The starting design is an antibody Fv set against a SPOR domain-containing protein from Psychroflexus. Nothing here has been measured in the lab: the structures and the effects on binding are all computed predictions.

Target: MMLKKLFILSFLILFSTLSGWAQKLSAGELNTIDKLIAVKHDLESNNELKTTYKLQIFSGSLEEAEENQQKLESLQLELTSKIIYQTPNYKVWVGSFRNRIQADRAYQKIKSEYPNTLIIRPGK

Starting design: VH: EVKLVESGGGLVQPGGSLRLACATSGFTFSRFMMSWVRQPPGKALEWLGFIAPKVVDYTTEYSASVKGRFTISRDNSQSSLYLQMNTLRAEDSATYYCARDEEGLPHNFAYWGQGTLVTVSA VL: DIVMTQSPSSLAVSAGEKVTMNCKSSQSLVDSEDGKNYLAWYQQKPGQSPKLLIYWASNRYSGVPDRFTGSGSGTDFALTISSVQAEDLAVYYCKQHLDLNTFGGGTKLEIK

This is the structural model for those sequences.
């Protein structure tokens, strides 16, 4: 009985300190923090896209881009892809790799189907 | 039969606004990049901008001459292309065409409307 | 920005004659990934909308007569009409599409 009371009291104290800290922020401050977090997420996502390596497996018409994306999906390699537009062409970009070695490894998985793949780093 | 028909042209004062429409039929509108091109009377063709399909988030690009003043939009449910023209100037007086790419040939404008005349005059 | 310059601005010839008109770009129109020249030619007859004649510098669009020939590469391009017909009365425009789109100033062809 006494041991269960100590555990419950310790949990309530820990929970109340977390709640107390959160309650020190006004509703306006919490709303401002939420907006800043959303802006930060948008900026970080955009910056990550600009600084990561990708595999460009196709450049040309939209229909051909869609065909190449569908072909990649049929390989079931758990590689994500995105059709993007960069004047003058539609392109298929595969993955998002933090370094060249990870990009090279991914290329090895697809090179039989996409031998002309370019390893790119958009935004540099 | 692929068909493009521009409308909404007319007389407008400098500093005014005008919205052009391009009604389309005979193709799957939602799959095509669409462009606007203008031609002042007796002068050369000038490309204004494009709007891409949904798959690339309706990406738009504009010529430097209209960027910030003109906005291209589309309504795929109506198979229609639009050009919103703001802060109009005398040099914007032209026939305005909508154009569609040939399938498989990006930016090769195989299909054109007959144009709509815009006159910007005090 | 890519600048497109056409020459001459106008010319007049008799039916049956050969004509060549030129288009120059301020920078190469060759795409490094596919090796193609991103240049097209358009014909605009009086009172009509433009028509696509040539794509990728030298490919005739569907339905274009074989008397129309596109040539050139890099920065220098030409449109040749081997035997001009009366119906060829038009303004001819080149257009680059490597970096956005830019039309040339046009070449007006008249038939004597």
């Amino acid at each position: 009985m006494m041991l269960k009371k100590l555990f419950i009291l310790s949990f309530l104290i820990l929970f109340s300190t977390l709640s107390g800290w959160a309650q020190k922020l006004s509703a306006g401050e919490l709303n401002t923090i939420d907006k800043l977090i959303a802006v930060k997420h948008d900026l970080e996502s955009n910056n990550e896209l600009k600084t990561t390596y990708k595999l460009q497996i196709f450049s040309g018409s939209l229909e051909e881009a869609e065909e190449n994306q569908q072909k990649l999906e049929s390989l079931q390699l758990e590689l994500t892809s995105k059709i993007i537009y960069q004047t003058p062409n539609y392109k298929v970009w595969v993955g998002s790799f933090r370094n060249r070695i990870q990009a090279d490894r991914a290329y090895q998985k697809i090179k039989s189907e996409y031998p002309n793949t370019l390893i790119i780093r958009p935004g540099k | 039969e692929v068909k493009l028909v521009e409308s909404g042209g007319g007389l407008v004062q400098p500093g005014g606004s005008l919205r052009l429409a391009c009604a389309t039929s005979g193709f799957t509108f939602s799959r095509f990049m669409m462009s606007w091109v203008r031609q002042p009377p007796g002068k050369a063709l000038e490309w204004l901008g494009f709007i891409a399909p949904k798959v690339v988030d309706y990406t738009t690009e504009y010529s430097a001459s209209v960027k910030g003043r003109f906005t291209i939009s589309r309504d795929n449910s109506q198979s229609s292309l639009y050009l919103q023209m703001n802060t109009l100037r005398a040099e914007d007086s032209a026939t305005y065409y909508c154009a569609r790419d040939e399938e498989g040939l990006p930016h090769n404008f195989a299909y054109w409307g007959q144009g709509t005349l815009v006159t910007v005059s005090a | 920005d890519i600048v497109m310059t056409q020459s001459p601005s106008s010319l007049a010839v008799s039916a049956g004659e050969k004509v060549t008109m030129n288009c120059k770009s301020s920078q190469s129109l060759v795409d490094s990934e596919d090796g193609k020249n991103y240049l097209a030619w358009y014909q605009q007859k009086p009172g009509q909308s433009p028509k696509l004649l040539i794509y990728w510098a030298s490919n005739r669009y569907s339905g274009v007569p074989d008397r129309f020939t596109g040539s050139g590469s890099g920065t220098d391009f030409a449109l040749t009409i081997s035997s001009v017909q009366a119906e060829d009365l038009a303004v001819y425009y080149c257009k680059q599409h490597l970096d956005l789109n830019t039309f040339g100033g046009g070449t007006k062809l008249e038939i004597k």

Numbering runs sequentially along each chain. Heavy M33, F50 and H107 gather around the target's Y85, on a strand. In CDR-H2, heavy P53, V55 and V56 cover a hydrophobic patch that includes target L62, I83, I84 and Y90. On the neighbouring helix, target E66 forms a salt bridge with heavy R31, while target E63 lies near the like charge of heavy E103. Light Y38 meets target P88 and N89, and light E33 reaches target Q56 and L118.

Each variant is built on the best design so far, the template, and compared with it.

## Variant 1

Heavy P53W with light Y38F ranks far lower, and the model cannot place the antibody with confidence. In the template, the compact proline nestles against target L62 and Y90, where tryptophan may not fit. Phenylalanine also lacks the hydroxyl for the hydrogen bond to target N89. Either replacement could be responsible.

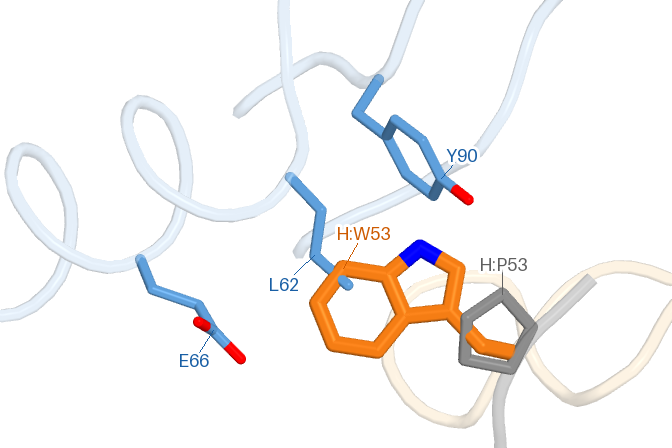
Heavy P53W laid onto the template's pose near target L62, E66 and Y90, with the old side chain gray, the new one orange and target residues blue. The close-ups each come from a single predicted structure, whose polar contacts are dashed; a bond that most other predictions lack is treated as absent in the text.

## Variant 2

Heavy H107Y/light L100M brings a large predicted loss, again without a reliable pose. The histidine hydrogen-bonds to target Y85 and rests against P88, whereas light L100 only grazes target T87. Tyrosine may be too long for the histidine's place, though the methionine's share is unknown.

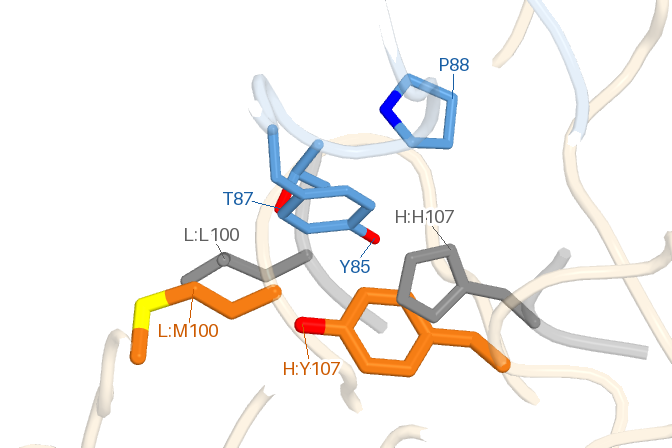
Heavy H107Y and light L100M beside target Y85, T87 and P88.

## Variant 3

With heavy F50W/light L98E, the design ranks lower. Tryptophan lies against target Y85 as phenylalanine did, and glutamate brushes target T87 and P88 as lightly as leucine. The contacts offer no clear explanation, and the starting design remains the template.

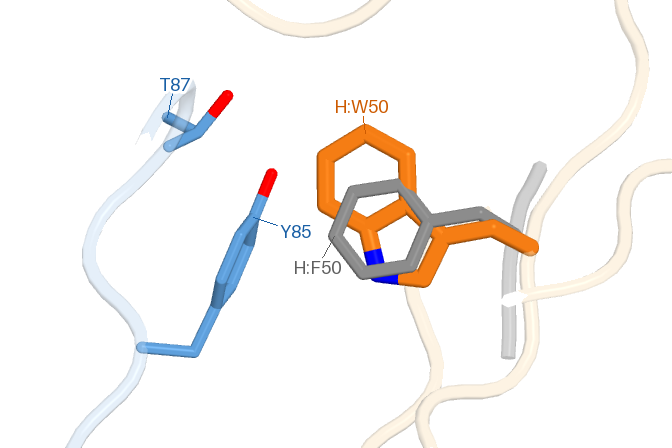
Heavy F50W with target Y85 and T87.

## Variant 4

Heavy A52L/H107Q gives a predicted gain. Alanine had no steady contact, but the longer leucine reaches target Y85. Glutamine gives up the histidine's contact with target P88, keeps the hydrogen bond to Y85 and adds one to T87, as suits an amide that can both donate and accept. Nearby, heavy P106 gains target Y90 and heavy V56 loses Y85.

Better packing and hydrogen bonding around the tyrosine plausibly explain the result. Both replacements enter the template.

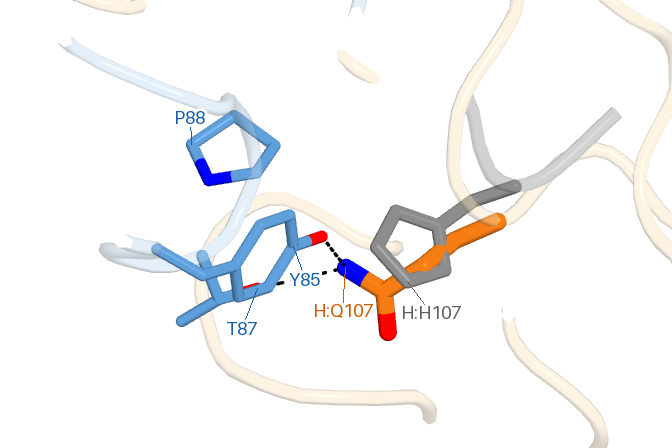
Heavy H107Q among target Y85, T87 and P88.

## Variant 5

The pair heavy V55R/Y58D ranks higher. Arginine preserves the valine's contacts with target L62 and I83, then extends to a salt bridge with E66 and a hydrogen bond to Q69. Its hydrocarbon stem and charged tip suit a spot where a hydrophobic patch meets an acidic helix.

Heavy position 58 has no steady contact before or after, so arginine is the likelier contributor, although it is not tested alone. Both are carried forward.

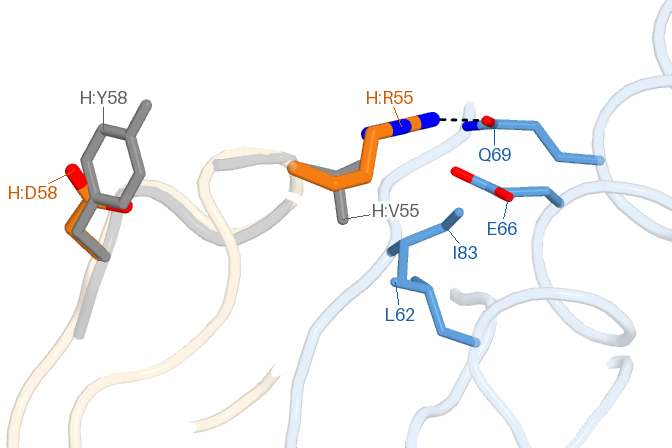
Heavy V55R and Y58D, shown with target L62, E66, Q69 and I83.

## Variant 6

For heavy E102K/E103S, the predicted loss is large. Serine removes the like charge near target E63 and only skims S61 and Y90, while heavy position 102 stays out of steady contact. The light chain gains hydrogen bonds to target S59 and N89, but heavy P106 loses target Y90 and light L100 loses a backbone hydrogen bond to target T87. The glutamates may help hold CDR-H3 in shape, which could outweigh any relief from repulsion.

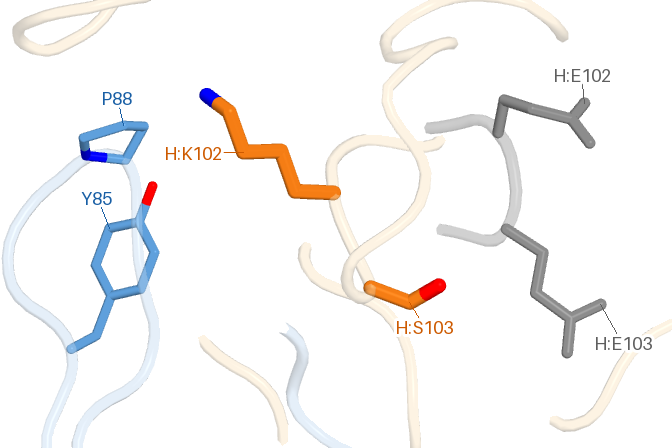
Heavy E102K and E103S near target Y85 and P88, with the old binder laid onto the new pose.

## Variant 7

Heavy R55M/P106V, together with light Y38R, ranks below the template. Methionine lies against target L62 and E66 but cannot supply the salt bridge or the hydrogen bond to Q69, and the I83 contact goes too. Valine touches target Y85 as well as Y90, and light R38 keeps the tyrosine's partners. Light E33, however, leaves target Q56 and L118. Losing the charged tip at heavy position 55 is a plausible part of the cost.

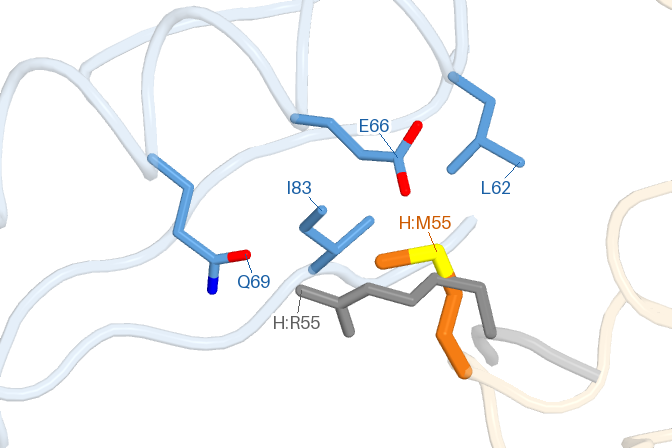
Heavy R55M facing target L62, E66, Q69 and I83.

## Variant 8

A large predicted loss follows heavy G104T/P106L. Threonine, like glycine, hardly meets target S61. Leucine keeps the proline's contact with target Y90 and adds S61 and N89, so lost contacts do not explain the outcome. Glycine permits unusual backbone angles and proline restricts them, and replacing both may disturb CDR-H3.

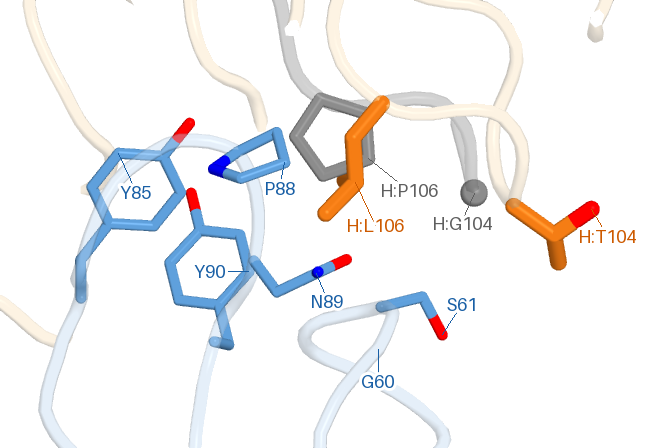
Heavy G104T and P106L alongside target G60, S61, Y85, P88, N89 and Y90.

## Variant 9

Heavy M33L/F50E ranks lower. Both original side chains press against target Y85, and both replacements make only glancing contact. Branched leucine lacks methionine's reach, and glutamate puts a charge where an aromatic ring sat. Hydrogen bonds from heavy Q107 and light L100 to target T87 also vanish, suggesting that looser packing at Y85 unsettles the adjoining loop.

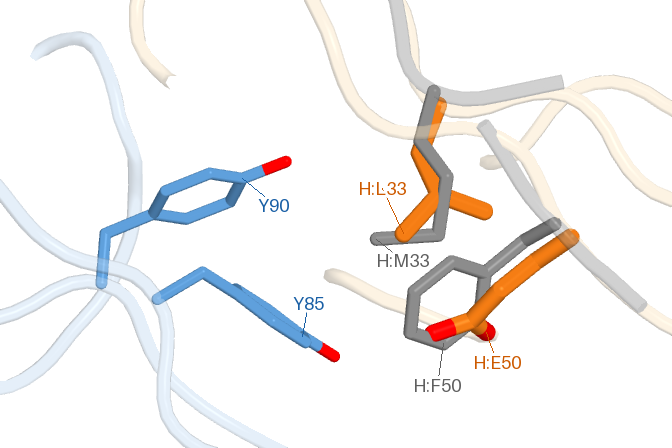
Heavy M33L and F50E next to target Y85 and Y90.

## Variant 10

Combining heavy M33V/R55Y with light L100M drops the design far down the ranking and leaves its placement uncertain. Valine is shorter than the methionine that reached target Y85, and tyrosine cannot form the arginine's salt bridge with target E66. Light L100 bonded to target T87 through its backbone, which methionine could in principle still do. The three effects cannot be separated.

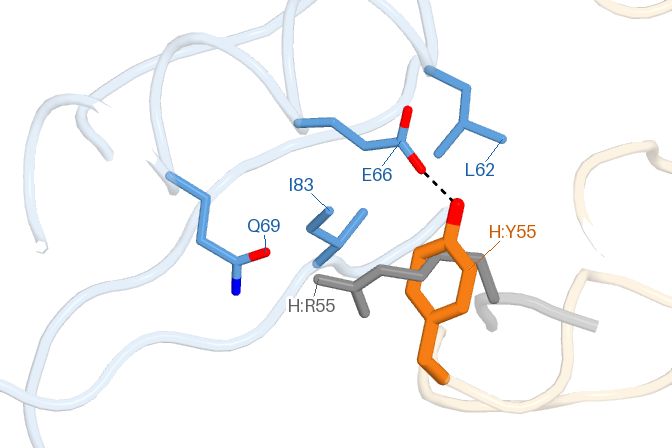
Heavy R55Y with target L62, E66, Q69 and I83.

## Variant 11

Heavy R55Y/P106S also produces a large predicted loss, with no trustworthy pose. A stiff, neutral ring replaces the flexible arginine at the target's helix, and a small polar serine replaces the proline against target Y90. Both variants carrying heavy Y55 fare poorly, which casts suspicion on it, though each has other replacements.

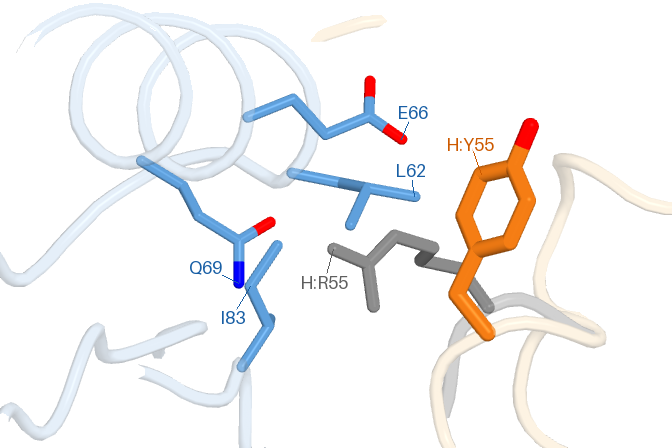
Heavy R55Y in the region of target L62, E66, Q69 and I83.

## Variant 12

The triple replacement heavy L52P/R55V/P106N ranks much lower. Proline loses the leucine's contact with target Y85. Valine touches target L62 and E66 without the arginine's polar bonds. Asparagine stays against target Y90 and hydrogen-bonds to the backbone of G60 and P88, while heavy D57 gains contacts at target K82 and I83.

Yet heavy Q107 loses its hydrogen bonds to target Y85 and T87. The new contacts apparently cannot make up for a weakened centre.

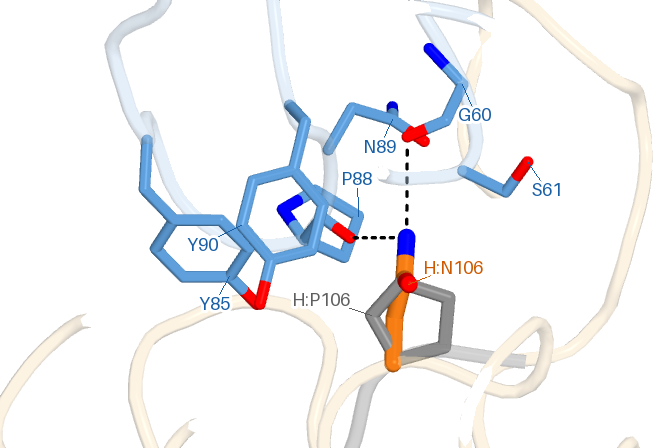
Heavy P106N amid target G60, S61, Y85, P88, N89 and Y90.

## Variant 13

Heavy R31F/light L98Q comes out as a predicted loss. Phenylalanine gives up the salt bridge with target E66 and merely grazes L62. Glutamine sits against target P88, as the leucine does in this template. The missing charge pair is the more evident explanation, though a polar side chain may also be a poorer partner for proline.

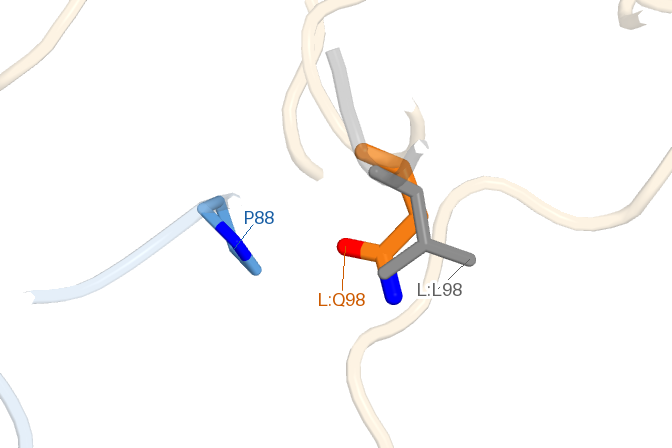
Light L98Q beside target P88.

## Variant 14

Heavy Q107H/light Y38H leaves the ranking about level. The restored heavy histidine keeps the hydrogen bond to target Y85, trading the one to T87 for packing and a backbone hydrogen bond at P88. Light H38 stays against target P88 but loses the bond to N89, while heavy E103 and G104 gain contacts with target E63.

These changes may offset one another, and they suggest that glutamine is not essential at heavy position 107. The template is unchanged.

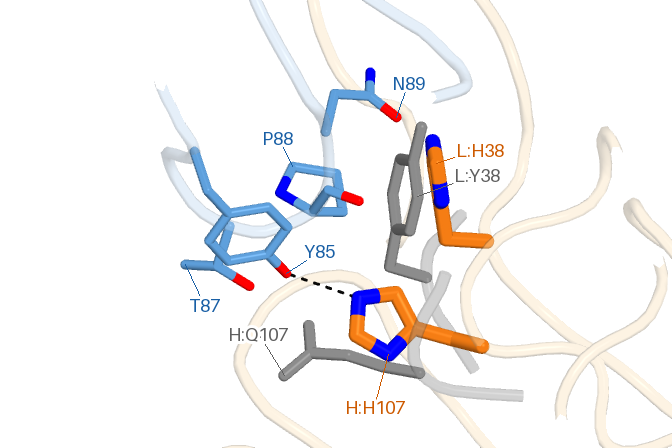
Heavy Q107H and light Y38H around target Y85, T87, P88 and N89.

## Variant 15

Heavy V56L with light L100I/N101T ranks higher. The longer leucine keeps the valine's contacts with target I83, I84 and Y90 and also reaches Y85. Light position 100 loses its backbone hydrogen bond to target T87, and neither new light residue makes steady contact. Elsewhere, light D34 gains a hydrogen bond to target N89 and light H97 settles against target P88.

Fuller coverage of the hydrophobic patch may drive the predicted gain, but the light replacements could help indirectly. All three are kept.

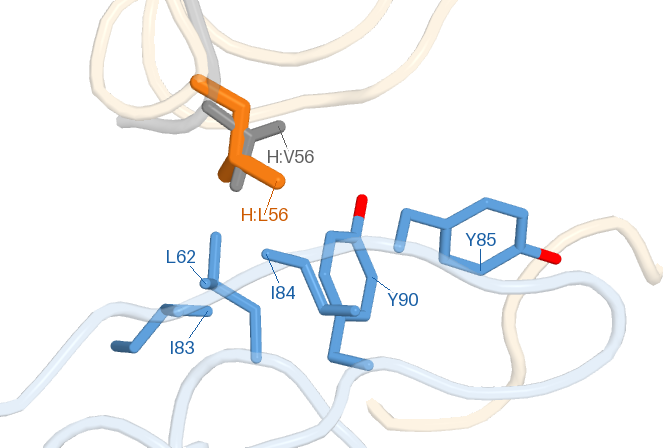
Heavy V56L with target L62, I83, I84, Y85 and Y90.

## What the target wants

Variant 15 is the best design overall, ranking far above the start with a confidently predicted interface. It carries heavy A52L/V55R/V56L/Y58D/H107Q and light L100I/N101T.

Final design: VH: EVKLVESGGGLVQPGGSLRLACATSGFTFSRFMMSWVRQPPGKALEWLGFILPKRLDDTTEYSASVKGRFTISRDNSQSSLYLQMNTLRAEDSATYYCARDEEGLPQNFAYWGQGTLVTVSA VL: DIVMTQSPSSLAVSAGEKVTMNCKSSQSLVDSEDGKNYLAWYQQKPGQSPKLLIYWASNRYSGVPDRFTGSGSGTDFALTISSVQAEDLAVYYCKQHLDITTFGGGTKLEIK

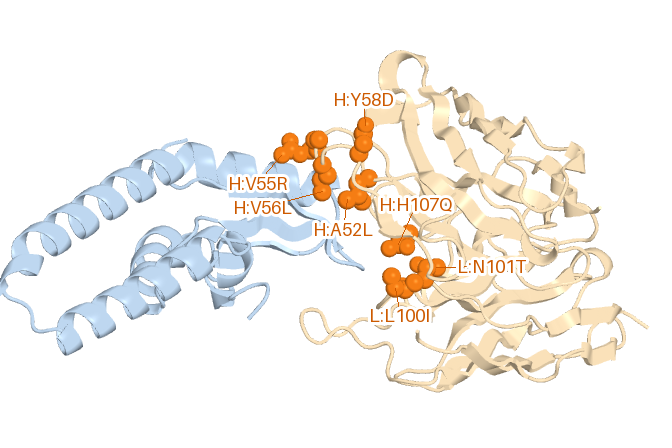
The final complex, with the target pale blue, the binder pale orange and side chains that differ from the start as orange spheres.

The predictions favor a hydrophobic surround for target Y85, supplied by heavy M33, F50, L52, L56 and P106, with glutamine or histidine at heavy position 107 as a hydrogen-bond partner. Compact heavy P53 and aliphatic L56 suit the adjoining patch of target L62, I83, I84 and Y90. At the helix, the predictions favor positive charge: heavy R31 and R55 both pair with target E66, and R55 also reaches Q69. The light chain completes the site, with Y38, H97 and L98 against target P88, D34 and Y38 bonding to target N89, and E33 meeting target Q56, K91 and L118.

The predictions argue against large aromatics at heavy positions 53, 55 and 107, shorter or charged side chains at heavy 33 and 50, and removing either arginine. They also favor leaving heavy E102, E103, G104 and P106 alone, despite the like charge near target E63. Because replacements always come in groups, these preferences are inferences, and they are firmest where several variants agree.